Side-chain changes in a minibinder against a winged helix-turn-helix regulator

The target, a winged helix-turn-helix transcriptional regulator from Myxococcia: MSQKLITAPPSNDQILQMATRLRVLGEPLRLRLVHQLLQGEFNVTALSVQLGTTQPNISKHLKVLQQNGIVTRRTHKSSAFYGIADRSVVTLCDTVRTGLGISA

The starting design, a 91-residue minibinder: SEIERLRARIRAVRARMRAALRRLYGPDFEYNEEAEEEREEMEESGEEIEEMAEEGEFSEEQREKLRLLAQLARLRRRLRRLKRRLARALQ

In silico complex, binder last:
């Protein structure tokens, strides 16, 4: 009984949470943001230049990542800096890379 | 009048901001004055952005973009000052 509960399939709510995480990461710019933020903490200005898009576009996608617990925001010297909040994203991305046969 | 001069200066600063944004994002970039002018909190100064461009690990192309962004930050600050002066003059 208890061992089956440990290995039980996800509930409907858990499936929706998993699907949401995958949908959030299924955007090319958000994947690029995650990979850039693994290198350090950056503000919107730096990220816009590093990823070659506008500041509003960066802000929009960072908001989605933040609302889903993937990145965190902190203030330093009057500017907001972003970093990775949930390191499980690294493992997920590595798994996807391995499955696709993509080298690191 | 002071009001007319302030309005003329505001128009000139907005024209420079539009020119900088077009250089940064392309000639077809749609400029929304309210969106570009509203963000006061958490904004780097032009000086901070130039320092980032000089000290950070950026390509030459990326540094040119950062210099345009620094110019925009300075123009936004100037615009906010002018708008506050205009508001006081209209009171």
């Amino acid at each position: 009984m208890s061992q089956k509960l440990i290995t039980a399939p996800p509930s409907n709510d858990q499936i929706l949470q998993m699907a949401t995480r995958l949908r959030v990461l299924g955007e090319p710019l958000r994947l690029r943001l995650v990979h850039q933020l693994l290198q350090g903490e950056f503000n919107v200005t730096a990220l816009s230049v590093q990823l070659g898009t506008t500041q509003p576009n960066i802000s929009k996608h960072l908001k989605v990542l933040q609302q889903n617990g993937i990145v965190t925001r902190r203030t330093h010297k009057s500017s907001a800096f972003y970093g990775i909040a949930d390191r499980s994203v690294v493992t997920l991305c590595d798994t996807v890379r391995t499955g696709l046969g993509i080298s690191a | 009048s002071e009001i007319e001069r302030l309005r003329a200066r505001i128009r000139a600063v907005r024209a420079r901001m539009r020119a900088a944004l077009r250089r940064l994002y392309g000639p077809d970039f749609e400029y929304n004055e309210e969106a570009e002018e509203e963000r006061e909190e958490m904004e780097e100064s032009g000086e901070e952005i130039e320092e980032m461009a000089e000290e950070g690990e950026f390509s030459e192309e990326q540094r040119e973009k950062l210099r345009l962004l620094a110019q925009l930050a300075r123009l936004r600050r100037r615009l906010r000052r002018l708008k506050r002066r205009l508001a006081r003059a209209l009171q």

The site centres on the target's Thr45, Ala46 and Val49, a helical patch of small side chains, flanked by Asn43, Thr54, Gln55 and Ser79. The binder's Ile49, Met52, Phe58, Gln62 and Leu66 cover the patch, while its Glu44 hydrogen-bonds to the target's Asn43 and Thr45. All structures and binding outcomes here are computed, not measured. Each variant mutates the best binder so far, called the template, and is compared with it.

(1) Under Y25F/D28E/F58L, predicted binding is far worse, and no reliable pose emerges. In the template, Tyr25 of helix 1 rests on the target's Thr54, loop residue Phe58 covers its Ala46 and Gln50, and Asp28 makes no lasting contact. Losing the hydroxyl or the Phe58 ring could matter, but the effects cannot be separated.

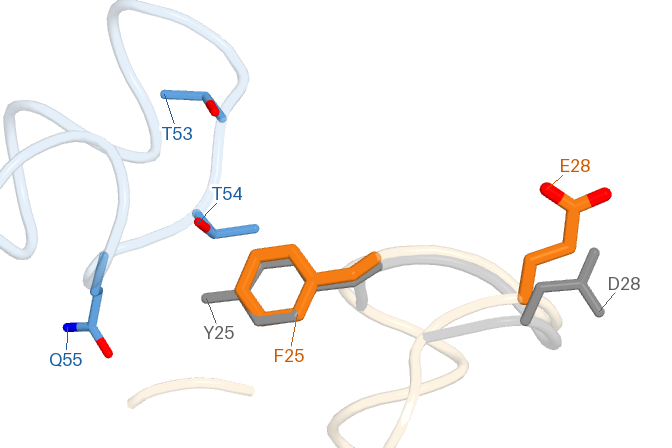
Y25F and D28E laid onto the earlier pose near target Thr53, Thr54 and Gln55, with old side chains gray, new ones orange and target residues blue. Each close-up shows one of several predicted models, with close polar atoms joined by dashes; the text goes by what most predictions agree on, which may be fewer bonds.

(2) The Y25D/E48M variant is expected to keep roughly the template's affinity, and is not adopted. Asp25 gives up the contact with target Thr54, while Met48 in helix 3, like the glutamate before it, only grazes the region of target Lys77. The Tyr25 contact appears dispensable here, unless Met48 compensates.

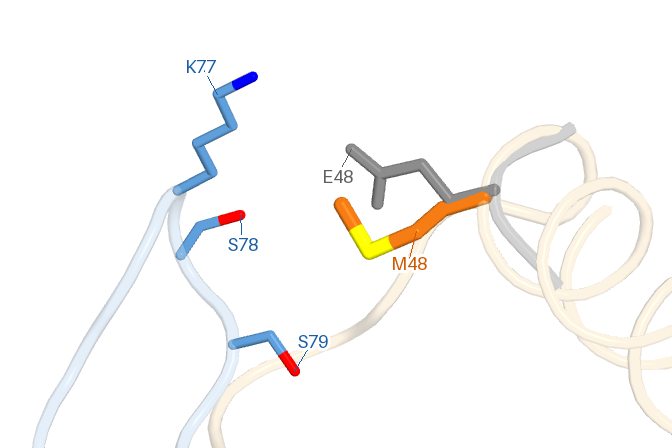
E48M beside target Lys77, Ser78 and Ser79.

(3) With Y25F/R39F included, the binder is predicted to fall far below the template, with no dependable pose. Arg39 in helix 2 had no steady contact to lose. Phe25 is again present, but since aspartate was tolerated there, loss of the hydroxyl is an insufficient explanation.

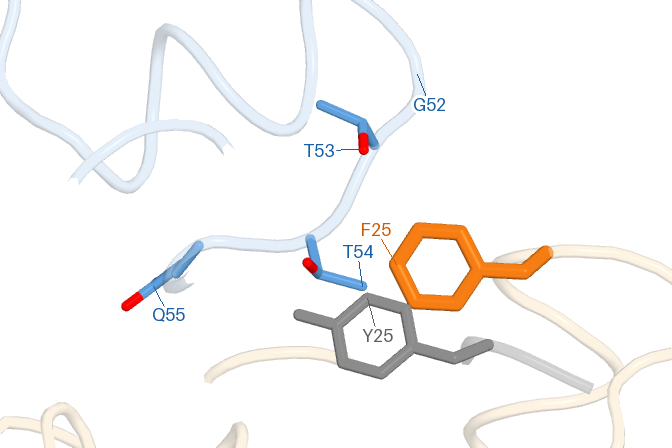
Y25F beside target Gly52, Thr53, Thr54 and Gln55.

(4) Modelled binding after R39Y/L66F moves upward, and this variant becomes the template. Tyr39 packs against target Gln55 and Pro56. In helix 4, Phe66 covers target Thr45, Ala46 and Val49, where leucine reached only Val49. The binder's Glu38 and Met42 also gain contacts, with target Pro56 and Ser59 respectively. Broad rings plausibly suit these small target side chains by burying more surface, although neither mutation is tested alone.

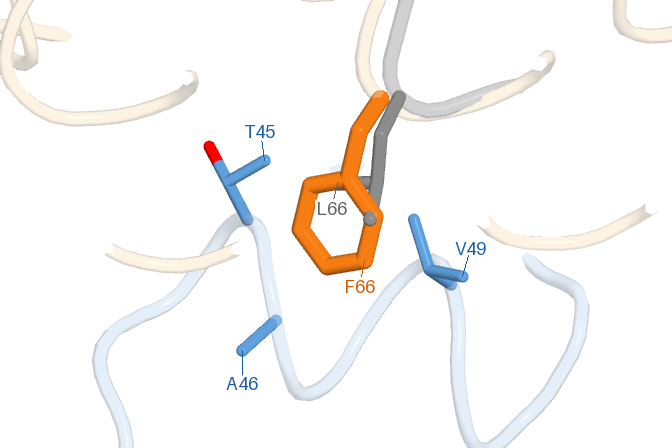
L66F beside target Thr45, Ala46 and Val49.

(5) For M42G/Q62A, the computed comparison is far worse, and the complex cannot be placed with confidence. Loop residue Met42 lay across target Gln55, Pro56 and Ser59, and Gln62 of helix 4 touched target Val49. Both truncations remove packing surface, and glycine may also loosen the loop.

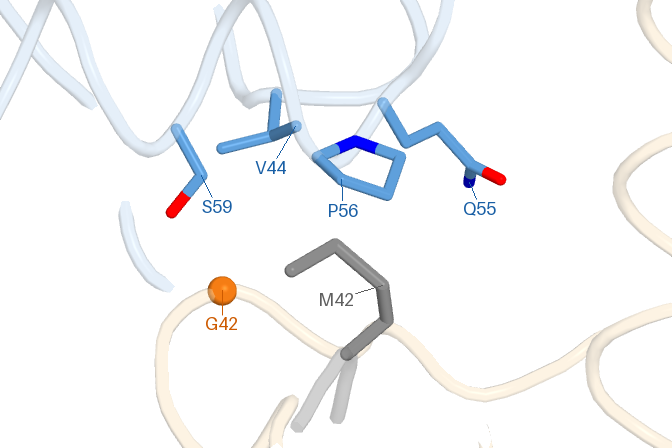
M42G laid onto the earlier pose near target Val44, Gln55, Pro56 and Ser59.

(6) The effect of Y25F/Y39L/F66L is a large drop in predicted affinity, with no reliable pose. The rings that covered target Pro56 and the Thr45 patch both become leucine. This fits a need for broad side chains, but the recurring Phe25 confounds the inference.

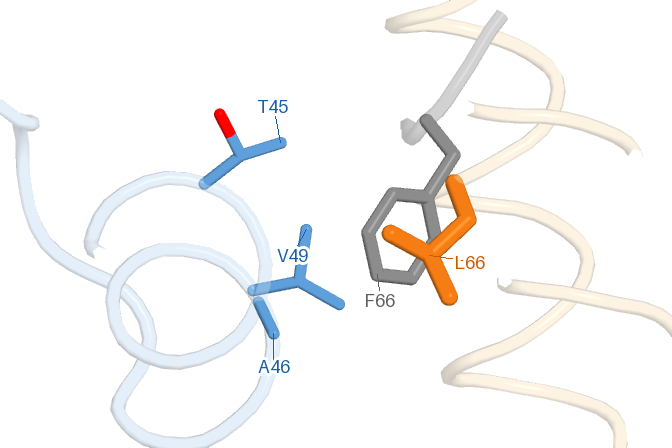
F66L beside target Thr45, Ala46 and Val49.

(7) Under A20L/F29M/E48V, predicted binding is better, and all three mutations are carried forward. Leu20 in helix 1 stays off the target, and loop residue Met29 skims target Thr54 as phenylalanine did. Val48 surrenders a hydrogen bond to target Ser78 and only brushes its Asn43, Lys77 and Ser79. These contacts do not explain the gain.

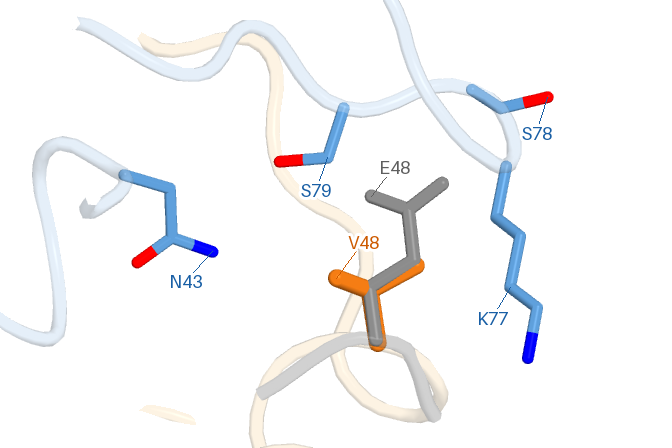
E48V beside target Asn43, Lys77, Ser78 and Ser79.

(8) The Y25Q/M42I variant is expected to lose much of the template's affinity. Gln25 retains target Thr54 but loses Thr53, and Ile42 retains target Gln55 but loses Pro56 and Ser59. A shorter, β-branched residue may fit this loop less well than flexible methionine, though Gln25 could contribute.

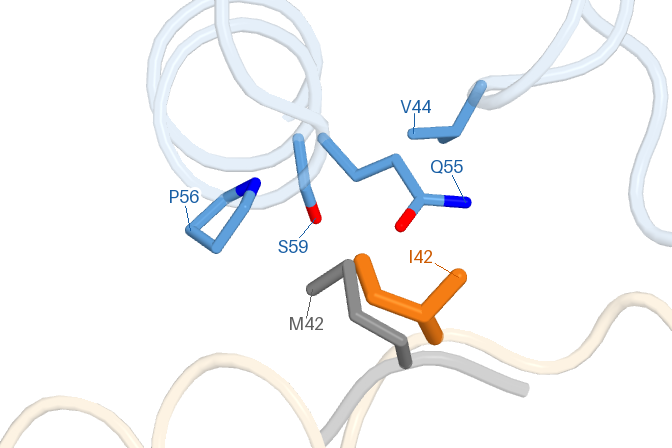
M42I beside target Val44, Gln55, Pro56 and Ser59.

(9) With Y25F/E38K/E41Q included, the binder is predicted to underperform the template badly, and its pose is uncertain. In helix 2, Glu38 packed against target Pro56, while Glu41 had no stable partner. The mutations make this helix more positive, but the presence of Phe25 prevents attributing the loss to charge.

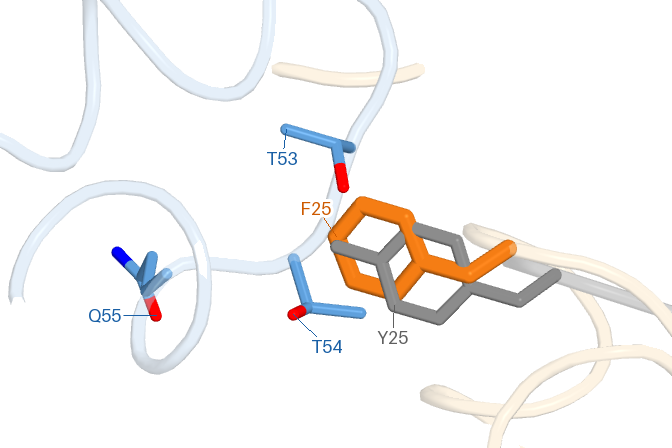
Y25F beside target Thr53, Thr54 and Gln55.

(10) Modelled binding after E38Q/E44H moves sharply downward, leaving no credible pose. Loop residue Glu44 hydrogen-bonded to the side chain of target Thr45 and the backbone of Val44 and Thr45. A carboxylate suits exposed backbone amides near the start of a helix, and histidine probably cannot reproduce that arrangement. The change at Glu38, beside target Pro56, may add to the loss.

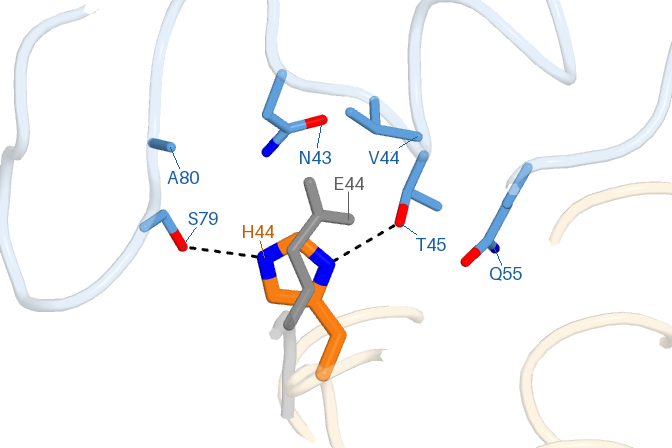
E44H beside target Asn43, Val44, Thr45 and Ser79.

(11) For K65D/L69N, the prediction is far worse, without a trustworthy pose. In helix 4, Lys65 only grazed target Val49, whereas Leu69 packed against its Thr45 and Gln55. Short polar replacements would offer less nonpolar cover and may weaken the helix.

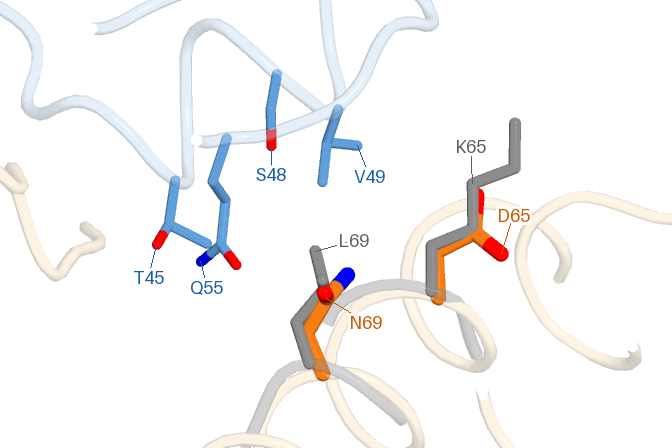
L69N and K65D laid onto the earlier pose near target Thr45, Ser48, Val49 and Gln55.

(12) The effect of M42V/E43K is to lower predicted affinity. Val42, like isoleucine earlier, keeps only target Gln55. Reversing the charge at loop position 43 removes a salt bridge to target Arg73. The binder's Glu44 also loses its bonds to the target backbone while gaining one to Ser79, suggesting that the loop seats differently.

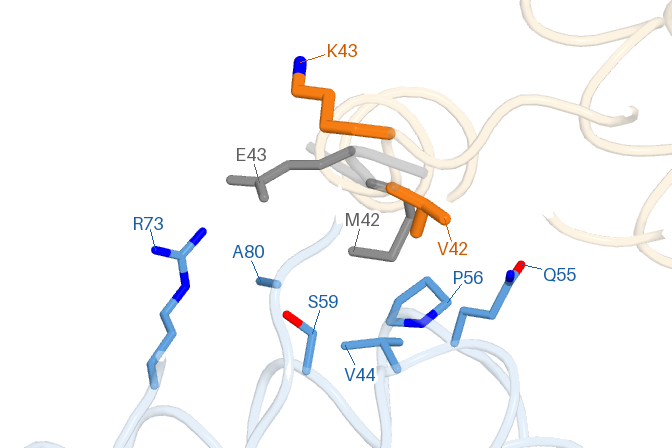
M42V and E43K beside target Gln55, Pro56, Ser59 and Arg73.

(13) Under E51Q/M52G/G56E, computed binding is far worse. In helix 3, Gln51 loses the salt bridge to target Lys77, and Gly52 abandons methionine's packing against target Asn43, Ala46 and Phe81. Position 56 stays clear of the target. The pose shifts and the binder's Glu44 loses its bonds to the target backbone, so helix 3 may help hold that residue in place.

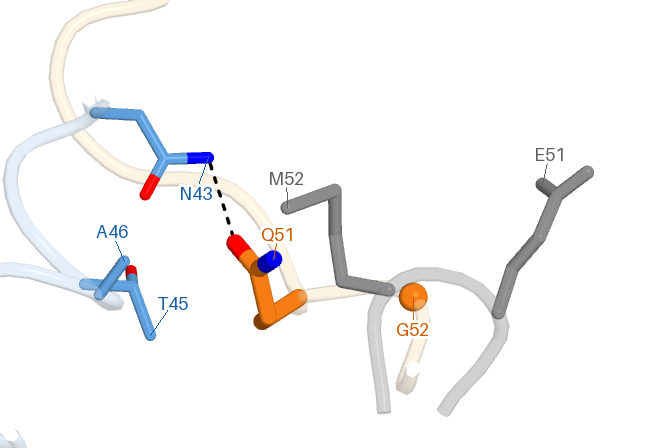
E51Q and M52G near target Asn43, Thr45 and Ala46, with the old binder laid onto the new pose.

(14) The Q62I/R76N variant is expected to gain affinity, and becomes the template. Ile62 packs against target Val49 as glutamine did, plausibly a better nonpolar match, while Asn76 in helix 4 drops a faint contact with target Gln55. The binder's Tyr25 gains a hydrogen bond to the target's Thr53 backbone, and its Glu43 now packs on target Val44 and hydrogen-bonds to Tyr82. The binder's Met42 loses its packing, so those contacts are evidently not essential. Neither mutation can be credited alone.

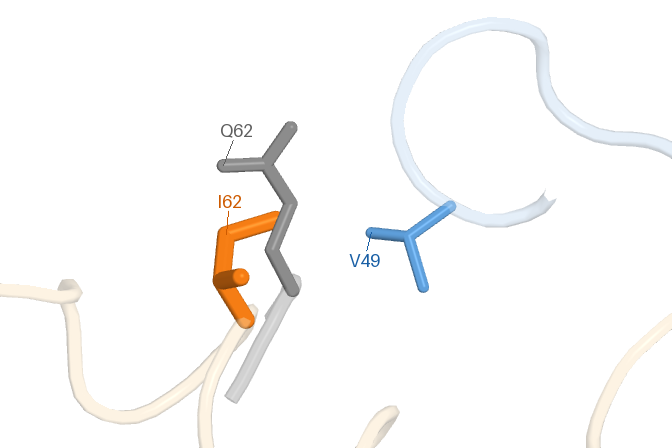
Q62I beside target Val49.

(15) With E41Q/E43Y/I49M included, the binder is predicted to trail the template by a wide margin, with no secure pose. Tyrosine cannot replace the salt bridge from Glu43 to target Arg73, and may crowd the neighbouring Tyr82. Met49 also alters a helix 3 side chain that packed against target Thr45, whereas Glu41 had no steady contact.

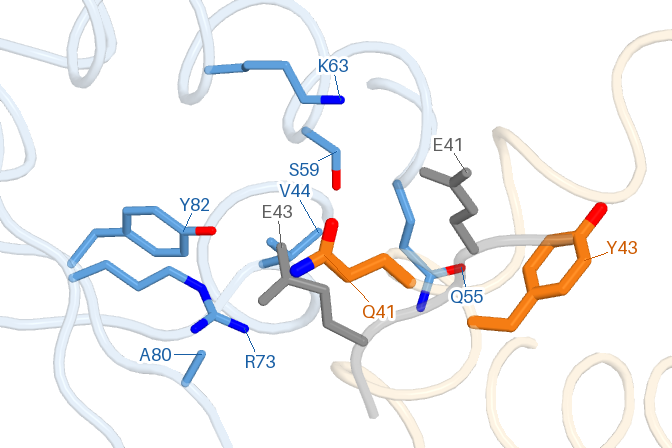
E43Y and E41Q laid onto the earlier pose near target Val44, Arg73 and Tyr82.

(16) Modelled binding after M42F/E44L moves far downward, and no reliable pose remains. Leucine cannot make the hydrogen bonds that Glu44 formed with target Thr45 and Ser79, which is the likelier cause. Met42 only grazed target Gln55, although a rigid ring there could disturb the loop.

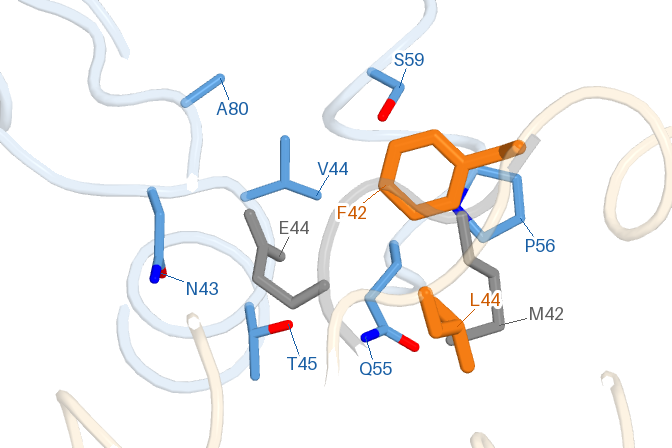
E44L and M42F laid onto the earlier pose near target Asn43, Thr45, Gln55 and Pro56.

The best design overall is variant 14, which carries A20L/F29M/R39Y/E48V/Q62I/L66F/R76N. It is predicted to bind far better than the starting design, with a confidently modelled interface.

Its sequence is: SEIERLRARIRAVRARMRALLRRLYGPDMEYNEEAEEEYEEMEESGEVIEEMAEEGEFSEEIREKFRLLAQLARLNRRLRRLKRRLARALQ

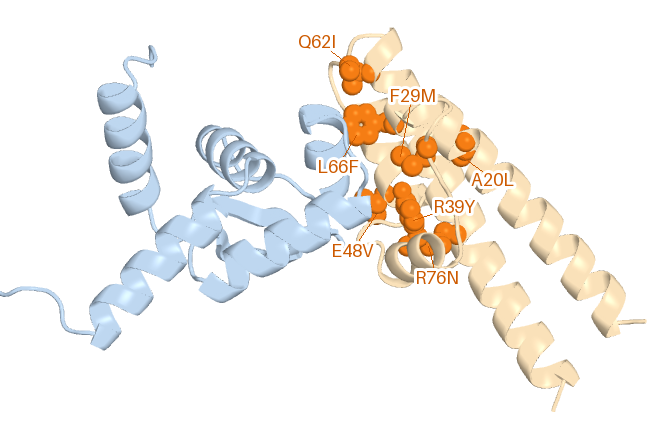
The final complex, with the target pale blue, the binder pale orange and side chains that differ from the start as orange spheres.

The predictions favor nonpolar cover over the target's Thr45, Ala46 and Val49, supplied by the binder's Ile49, Met52, Ile62 and Phe66, and an aromatic residue at binder position 39, alongside Glu38, against target Pro56. They also favor two carboxylates in the binder loop: Glu44 for the backbone and hydroxyl of target Thr45, and Glu43 for target Arg73 and Tyr82. The binder's Tyr25 suits target Thr53 and Thr54, although aspartate was tolerated there early on.

The predictions disfavor phenylalanine at binder position 25, replacing Glu38, Glu43, Glu44 or Met42, and shrinking the side chains at 52, 62, 66 or 69. Because every variant combines mutations, each of these preferences remains an inference.